The target is a metal-sulfur cluster assembly factor from Devosia.

Target sequence: MTFEPSIAPSLQPSLARVLDPEIGINIVDLGLVYLAQERDRHIDVQMTLTSRACPMGRLVIEEVRDQVASDFPAAVTVNIELVWDPPWNPDFINDAGRRALGRQPKGNS

Starting minibinder: PPNGPVIYSAATMAEVYALMTRLLADFDAIVAALDDPDEKRRGMRATFERMVAGVEDPDVRDFIERNRALVRRFIDRKAQ

Predicted complex (target, then binder):
Amino acid sequence: MTFEPSIAPSLQPSLARVLDPEIGINIVDLGLVYLAQERDRHIDVQMTLTSRACPMGRLVIEEVRDQVASDFPAAVTVNIELVWDPPWNPDFINDAGRRALGRQPKGNS
Amino acid sequence: PPNGPVIYSAATMAEVYALMTRLLADFDAIVAALDDPDEKRRGMRATFERMVAGVEDPDVRDFIERNRALVRRFIDRKAQ
Repeated sequence: MTFEPSIAPSLQPSLARVLDPEIGINIVDLGLVYLAQERDRHIDVQMTLTSRACPMGRLVIEEVRDQVASDFPAAVTVNIELVWDPPWNPDFINDAGRRALGRQPKGNS
Repeated sequence: PPNGPVIYSAATMAEVYALMTRLLADFDAIVAALDDPDEKRRGMRATFERMVAGVEDPDVRDFIERNRALVRRFIDRKAQ
């Protein structure tokens, strides 16, 4: 299975400021954002959560909406859609996310 | 000690899920019962702080403390 999200480069920094509360890594590096695009000042984001059962999802969706609206004040709409297909998989975590999970200081000790 | 993400046990996260589910239900009830945004905000904040004060498991407490700002921003939006 190939995970190929479609995230507009202009939106990635805003989305990457939002952390998953369970894991503490940003939602882009965790592979939670499946689609993010801007067309004619309409912003559409499709994202998921690591678990359907997680009550923190209500907080995360609002945080994403607020972060994007703050960074894009000229946007006419900001639509954040929670999607469950495909189900999230740890294989969706990108290289930066994997490094954050296994990060060790480089040093002489 | 870890400088990045913290991994919580399944038992810790199960308790977090139960506490947060109850907290959000309490928030919904407060918003339904009150009209004044300041009363809603104060009520939800007081409810959240009482929940935190009652947490005995230090890993559950650590999770909630790490996400305190997220919860407070959610309260402020919900009170409007």

All structures and outcomes described here are computed predictions, and none has been measured in an experiment.

## Design 1: Phe27→Leu

Phe27, in the binder's first helix, has no lasting contact with the target. With Phe27→Leu, the design is a better predicted binder than the start and becomes the running best. Leu27 makes no steady contact either, so the contacts do not explain the gain.

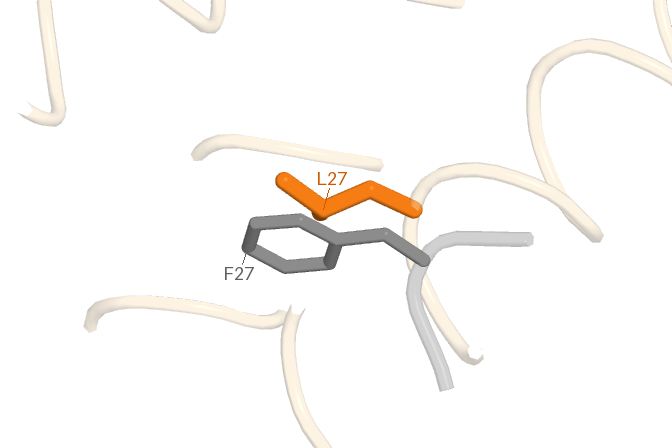
Phe27→Leu, with the old side chain gray and the new one orange; target residues, blue in close-ups, are too distant to appear here. Here and below, any dashes link polar atoms that lie close in one sampled model; only those that persist from model to model count as bonds in the text.

## Design 2: Thr21→Trp

Thr21→Trp enlarges a first-helix residue that only grazes the target's Pro55. The design scores level with the running best, and the mutation is not kept. Trp21 rests against Pro55, but the binder's Leu24 loses contact with target Leu59, so the gain and loss may cancel.

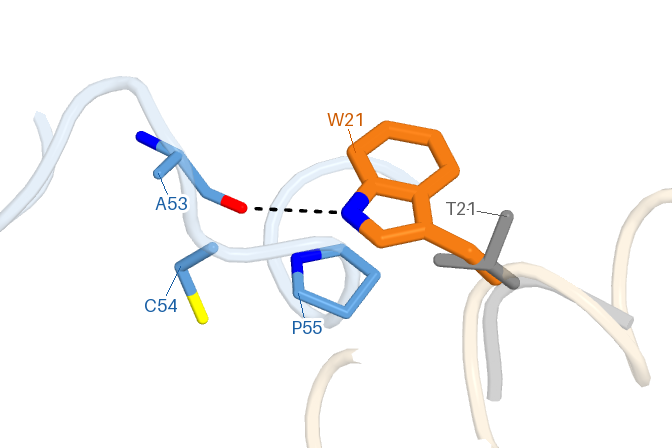
Thr21→Trp beside target Ala53, Cys54 and Pro55.

## Design 3: Arg77→Tyr

Arg77, in the binder's third helix, lies against target Glu62 and Asp66 and forms a salt bridge with the latter. Arg77→Tyr is predicted to be tolerated, without benefit, and the running best stands. Tyr77 retains only the Glu62 contact, which suggests that this salt bridge is dispensable.

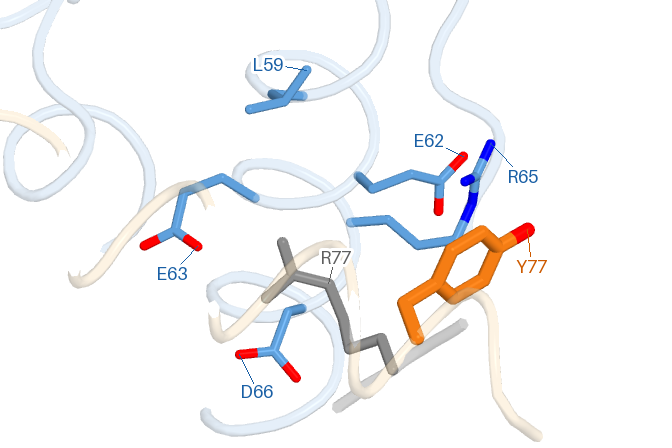
Arg77→Tyr with target Glu62, Glu63 and Asp66 among its neighbours.

## Design 4: Met20→Phe

Met20→Phe replaces a first-helix residue that sits against the target's Pro55, Met56 and Leu59. The design scores above the running best and takes its place. Phe20 contacts Pro55 and Met56 but no longer Leu59. A rigid ring may fit this nonpolar patch better than flexible methionine, despite reaching less of it.

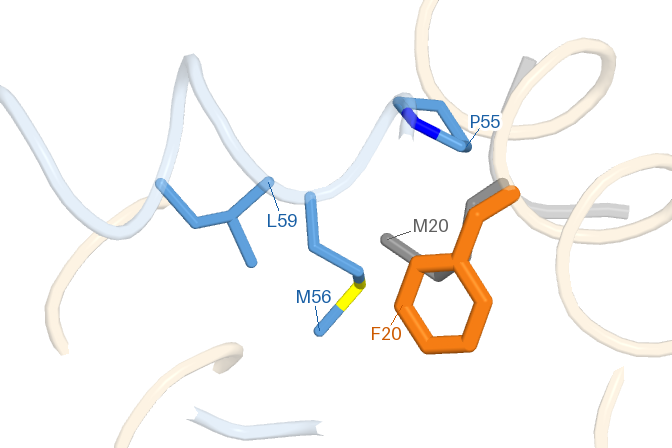
Met20→Phe with target Pro55, Met56 and Leu59.

## Design 5: Asp62→Gln

Asp62→Gln removes a negative charge from the binder's third helix, at a position with no stable target contact. Predicted binding is essentially unchanged, and the mutation is left out. Gln62 does not engage the target either, so the charge here probably matters little.

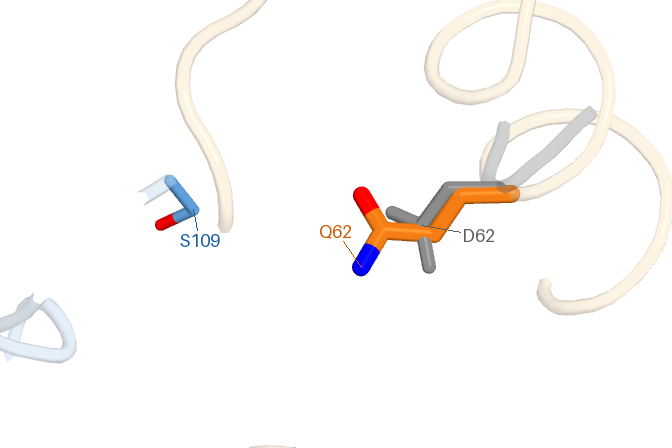
Asp62→Gln near target Ser109.

## Design 6: Val52→Ala

Val52 belongs to the binder's second helix and makes no persistent contact with the target. Val52→Ala scores about the same as the running best and is not carried forward. Ala52 also stays out of the interface, which likely explains why the smaller side chain makes little difference.

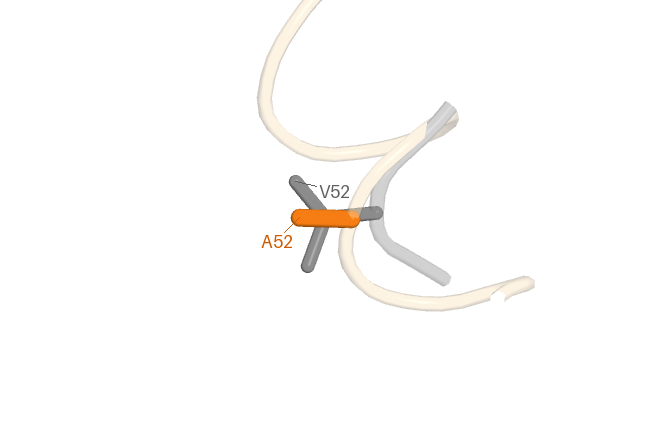
Val52→Ala, with no target residue near enough to show.

## Design 7: Leu70→Ile

Leu70→Ile swaps in an isomer at a third-helix position that touches target Pro21, Leu59 and Glu63. The result is a far poorer predicted binder than the running best, so leucine stays. Ile70 keeps Leu59 and Glu63 but loses Pro21, while the binder's Phe74 gains contact with target Arg58. Isoleucine branches closer to the backbone and is less favorable in helices, so shape may matter here as well as hydrophobicity.

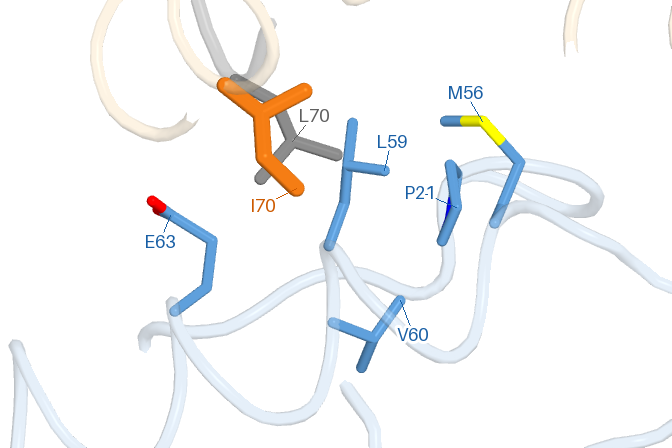
Leu70→Ile amid target residues including Pro21, Leu59 and Glu63.

## Design 8: Val6→Lys/Asn67→His

Val6→Lys/Asn67→His alters separate parts of the binder. Val6, in the opening loop, brushes target Glu22, Ile23 and Gln104. Asn67, in the third helix, rests on target Pro21 and hydrogen-bonds to its backbone. The pair scores below the running best, and neither mutation is kept.

Lys6 still skims Glu22 and Ile23, and His67 preserves the interactions with Pro21. Elsewhere, binder Leu70 loses target Pro21 and binder Val71 loses target Leu59, while binder Pro5 and Phe74 pick up target Gly24 and Arg58, respectively. The bulkier histidine may unsettle the third helix, but the effect cannot be assigned to either mutation alone.

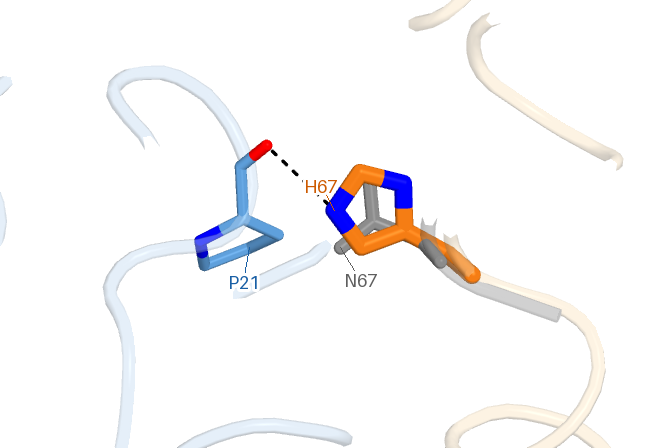
Asn67→His next to target Pro21.

## Design 9: Asp62→Tyr

Asp62→Tyr puts an aromatic ring in place of the binder aspartate that has no steady partner on the target. The mutation is predicted to be neutral and is not adopted. Tyr62 finds no partner either. The binder's Tyr8 gains contact with target Glu22, and its Tyr17 loses a hydrogen bond to that residue. As with glutamine, position 62 seems to contribute little.

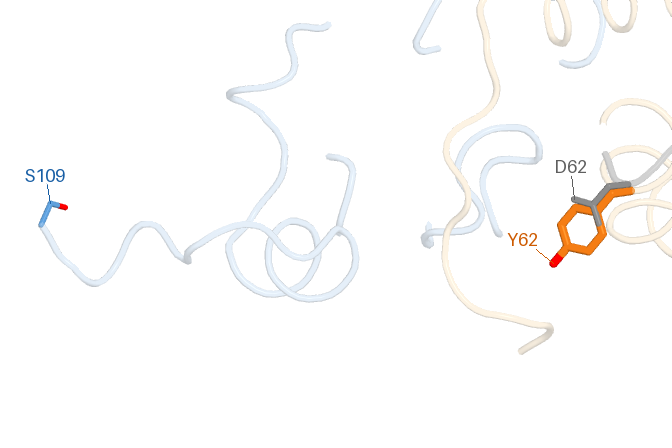
Asp62→Tyr near target Ser109.

## Design 10: Tyr17→Trp/Lys78→Leu

Tyr17→Trp/Lys78→Leu changes the binder's first and third helices. Tyr17 hydrogen-bonds to target Glu22 and lies over Ala53, Cys54 and Pro55, while Lys78 holds its positive charge near the target's similarly charged Arg58. The combination is predicted to be advantageous, and both mutations join the running best.

Trp17 gives up the hydrogen bond but extends the packing to target Ser51. Leu78 only grazes Arg58, and the binder's Phe74 now lies against that arginine. A broader ring and relief of charge repulsion are both plausible contributors, though neither mutation is tested alone.

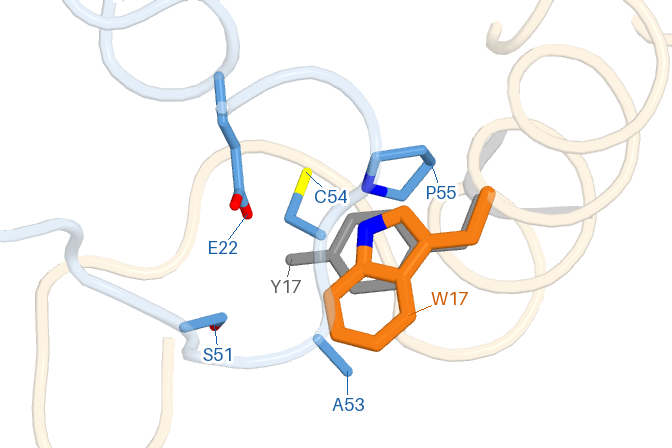
Tyr17→Trp with target Glu22, Ser51, Ala53, Cys54 and Pro55.

## Design 11: Leu70→Glu

In the running best, the binder's Leu70 now contacts target Leu59 and Glu63. Leu70→Glu is predicted to be severely damaging and is discarded. The binder can no longer be placed reliably on the target, so no new contacts can be read. A carboxylate would probably be poorly solvated against Leu59 and repelled by Glu63.

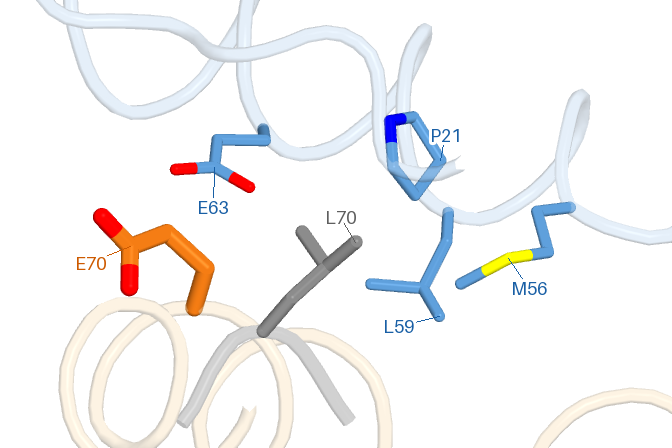
Leu70→Glu with target Pro21, Met56, Leu59 and Glu63.

## Design 12: Phe63→Lys

Phe63→Lys replaces a third-helix ring that nestles against target Pro21, Glu22 and Met56. This design is a poorer predicted binder, and the running best keeps phenylalanine. Lys63 hydrogen-bonds to the Glu22 backbone but loses the ring's packing. Binder Trp17 gains packing and a hydrogen bond with Glu22, while binder Pro5 loses target Ile23. The new interactions apparently cannot make up for the lost nonpolar cover.

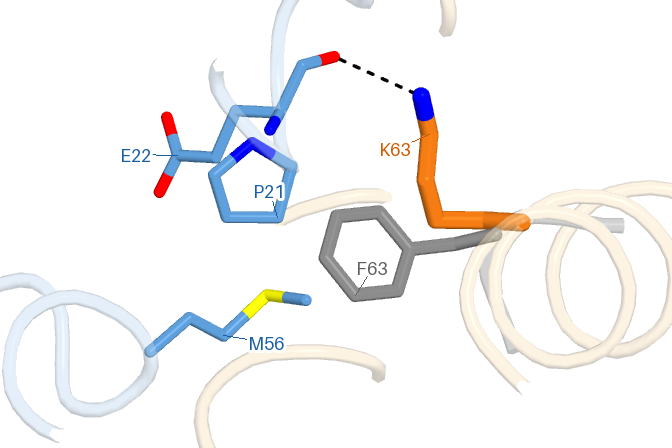
Phe63→Lys beside target Pro21, Glu22 and Met56.

## Design 13: Val71→Met

Val71, in the binder's third helix, sits against target Leu59. Val71→Met scores below the running best and is dropped. Although longer, Met71 makes only glancing contact with Leu59, and binder Pro5 loses target Ile23. Compact valine likely fits this space more closely.

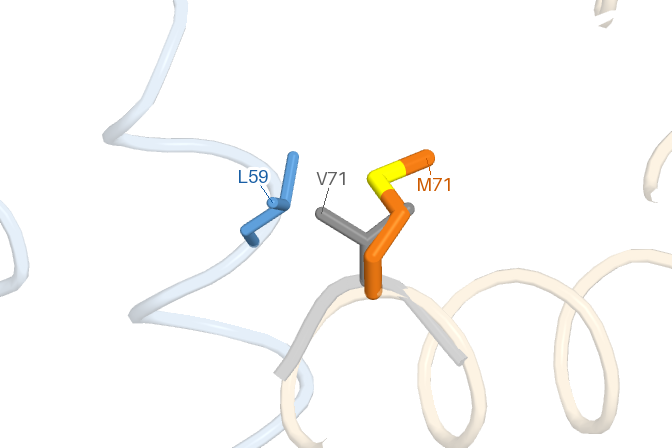
Val71→Met next to target Leu59.

## Design 14: Phe74→Leu

Phe74→Leu shrinks a third-helix side chain that spans target Arg58, Leu59 and Glu62. The design scores far below the running best, so Phe74 remains.

Leu74 hardly reaches Leu59 and Glu62, and the binder shifts on the target. Binder Pro5, Leu24 and Phe63 lose target Ile23, Leu59 and Glu22, respectively. Meanwhile binder Phe20 reaches Leu59, and binder Arg73 forms a salt bridge with target Asp66. Such widespread changes suggest that the ring helps set the binder's position.

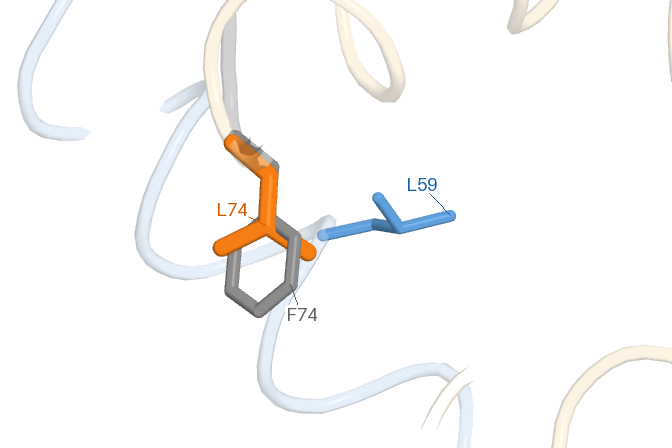
Phe74→Leu near target Leu59, with the old binder overlaid on the new pose.

## Design 15: Arg73→Tyr

Arg73, in the binder's third helix, forms a salt bridge with target Glu63. Arg73→Tyr gives a much poorer predicted binder than the running best and is not kept. Tyr73 lies against target Asp66 instead, binder Arg77 loses its salt bridge to Asp66, and binder Pro5 loses target Ile23. Since replacing Arg77 is tolerated in design 3, the missing charge pair with Glu63 is the likelier cause.

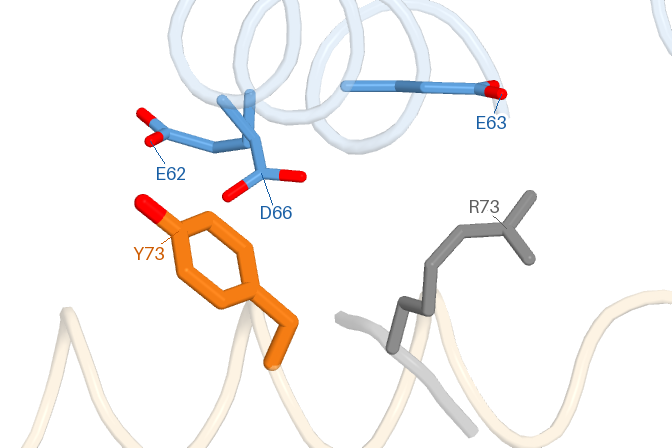
Arg73→Tyr with target Glu62, Glu63 and Asp66.

## Design 16: Leu24→Glu

Leu24→Glu introduces a charge where the first helix meets target Pro55, Arg58 and Leu59. It is predicted to be highly damaging, and the running best is unchanged.

Glu24 keeps Arg58 and Leu59 and adds a salt bridge to the arginine, but loses Pro55. Binder Trp17, Phe20 and Val71 also lose target Cys54, Pro55 and Leu59, respectively. The salt bridge seems a poor trade for this nonpolar packing.

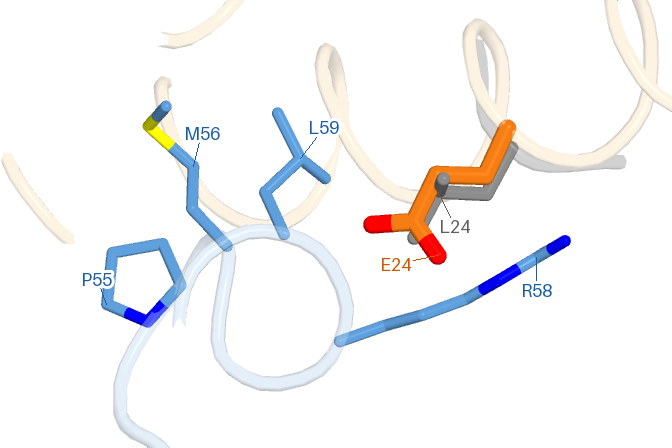
Leu24→Glu with target Pro55, Met56, Arg58 and Leu59.

## Design 17: Leu24→Trp

Leu24→Trp places a large ring at the same binder position, where leucine touches target Pro55, Arg58 and Leu59. This design scores far below the running best and is set aside.

Trp24 keeps Arg58 and Leu59 but exchanges packing against Pro55 for a hydrogen bond to its backbone. Binder Trp17 gains a hydrogen bond to target Glu22, binder Asn67 loses its bond to target Pro21, and binder Pro5 loses target Ile23. Both replacements for Leu24 give up its Pro55 packing, suggesting that the site needs a nonpolar side chain of moderate size.

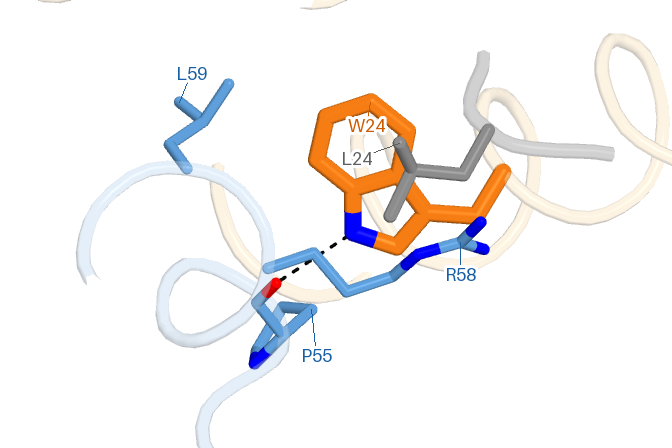
Leu24→Trp with target Pro55, Arg58 and Leu59.

## Design 18: Pro1→Gln

Pro1→Gln changes the binder's N-terminal residue, which has no sustained target contact. The design scores on a par with the running best and does not replace it. Gln1 brushes target Thr50 and Asn89, and binder Ile7 gains contact with target Glu22. These peripheral contacts probably add too little to matter.

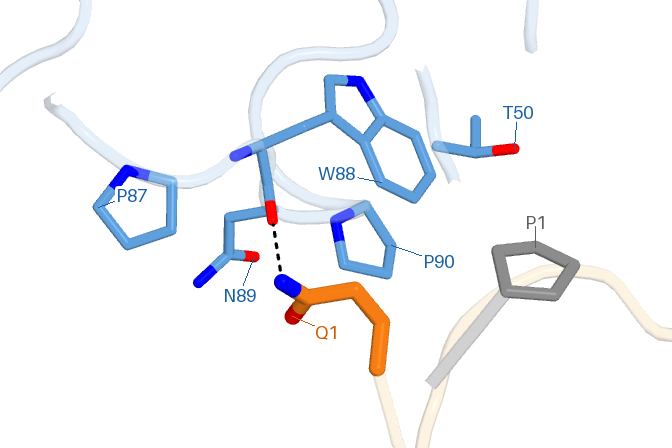
Pro1→Gln near target residues including Thr50 and Asn89, with the old binder overlaid on the new pose.

## The overall best

Design 10 is the overall best, carrying Tyr17→Trp/Met20→Phe/Phe27→Leu/Lys78→Leu. It is a far better predicted binder than the start, and its interface is modelled with confidence.

Final sequence: PPNGPVIYSAATMAEVWALFTRLLADLDAIVAALDDPDEKRRGMRATFERMVAGVEDPDVRDFIERNRALVRRFIDRLAQ

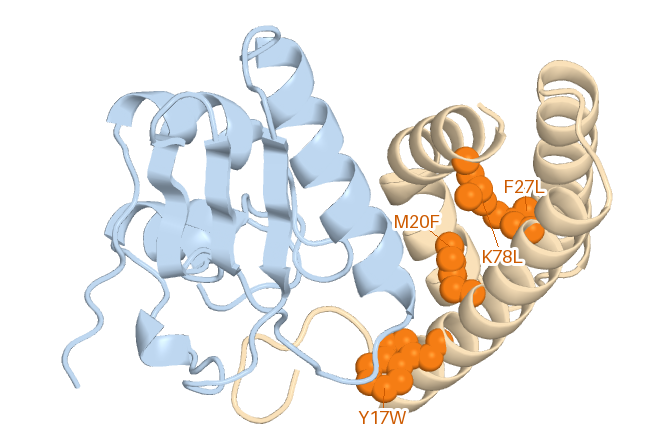
The final complex, with the target pale blue, the binder pale orange and the side chains that differ from the start as orange spheres.

## What this target wants

The predictions favor closely fitted nonpolar side chains from the binder's first and third helices. On the first, that means aromatic Trp17 and Phe20 around target Pro55, and medium-sized Leu24 against target Pro55, Arg58 and Leu59. On the third, Phe63 covers target Pro21, Glu22 and Met56, while Leu70, compact Val71 and aromatic Phe74 gather around target Leu59. Leucine is also favored at binder position 27, for reasons the contacts do not reveal.

Among polar interactions, the pairing of binder Arg73 with target Glu63 has the strongest support. The best design also keeps binder Asp28 paired with target Arg58 and binder Asn67 bonded to the target's Pro21 backbone, though neither is tested alone. A neutral residue at binder position 78 may help beside Arg58. Binder positions 1, 21, 52, 62 and 77 tolerate the mutations tried.

The predictions argue against burying charge at binder positions 24, 63 or 70, enlarging 24 or 71, changing the branching at 70, shrinking the ring at 74, and removing the positive charge at 73. In the designs that trade nonpolar packing for a new hydrogen bond or salt bridge, predicted binding is poorer.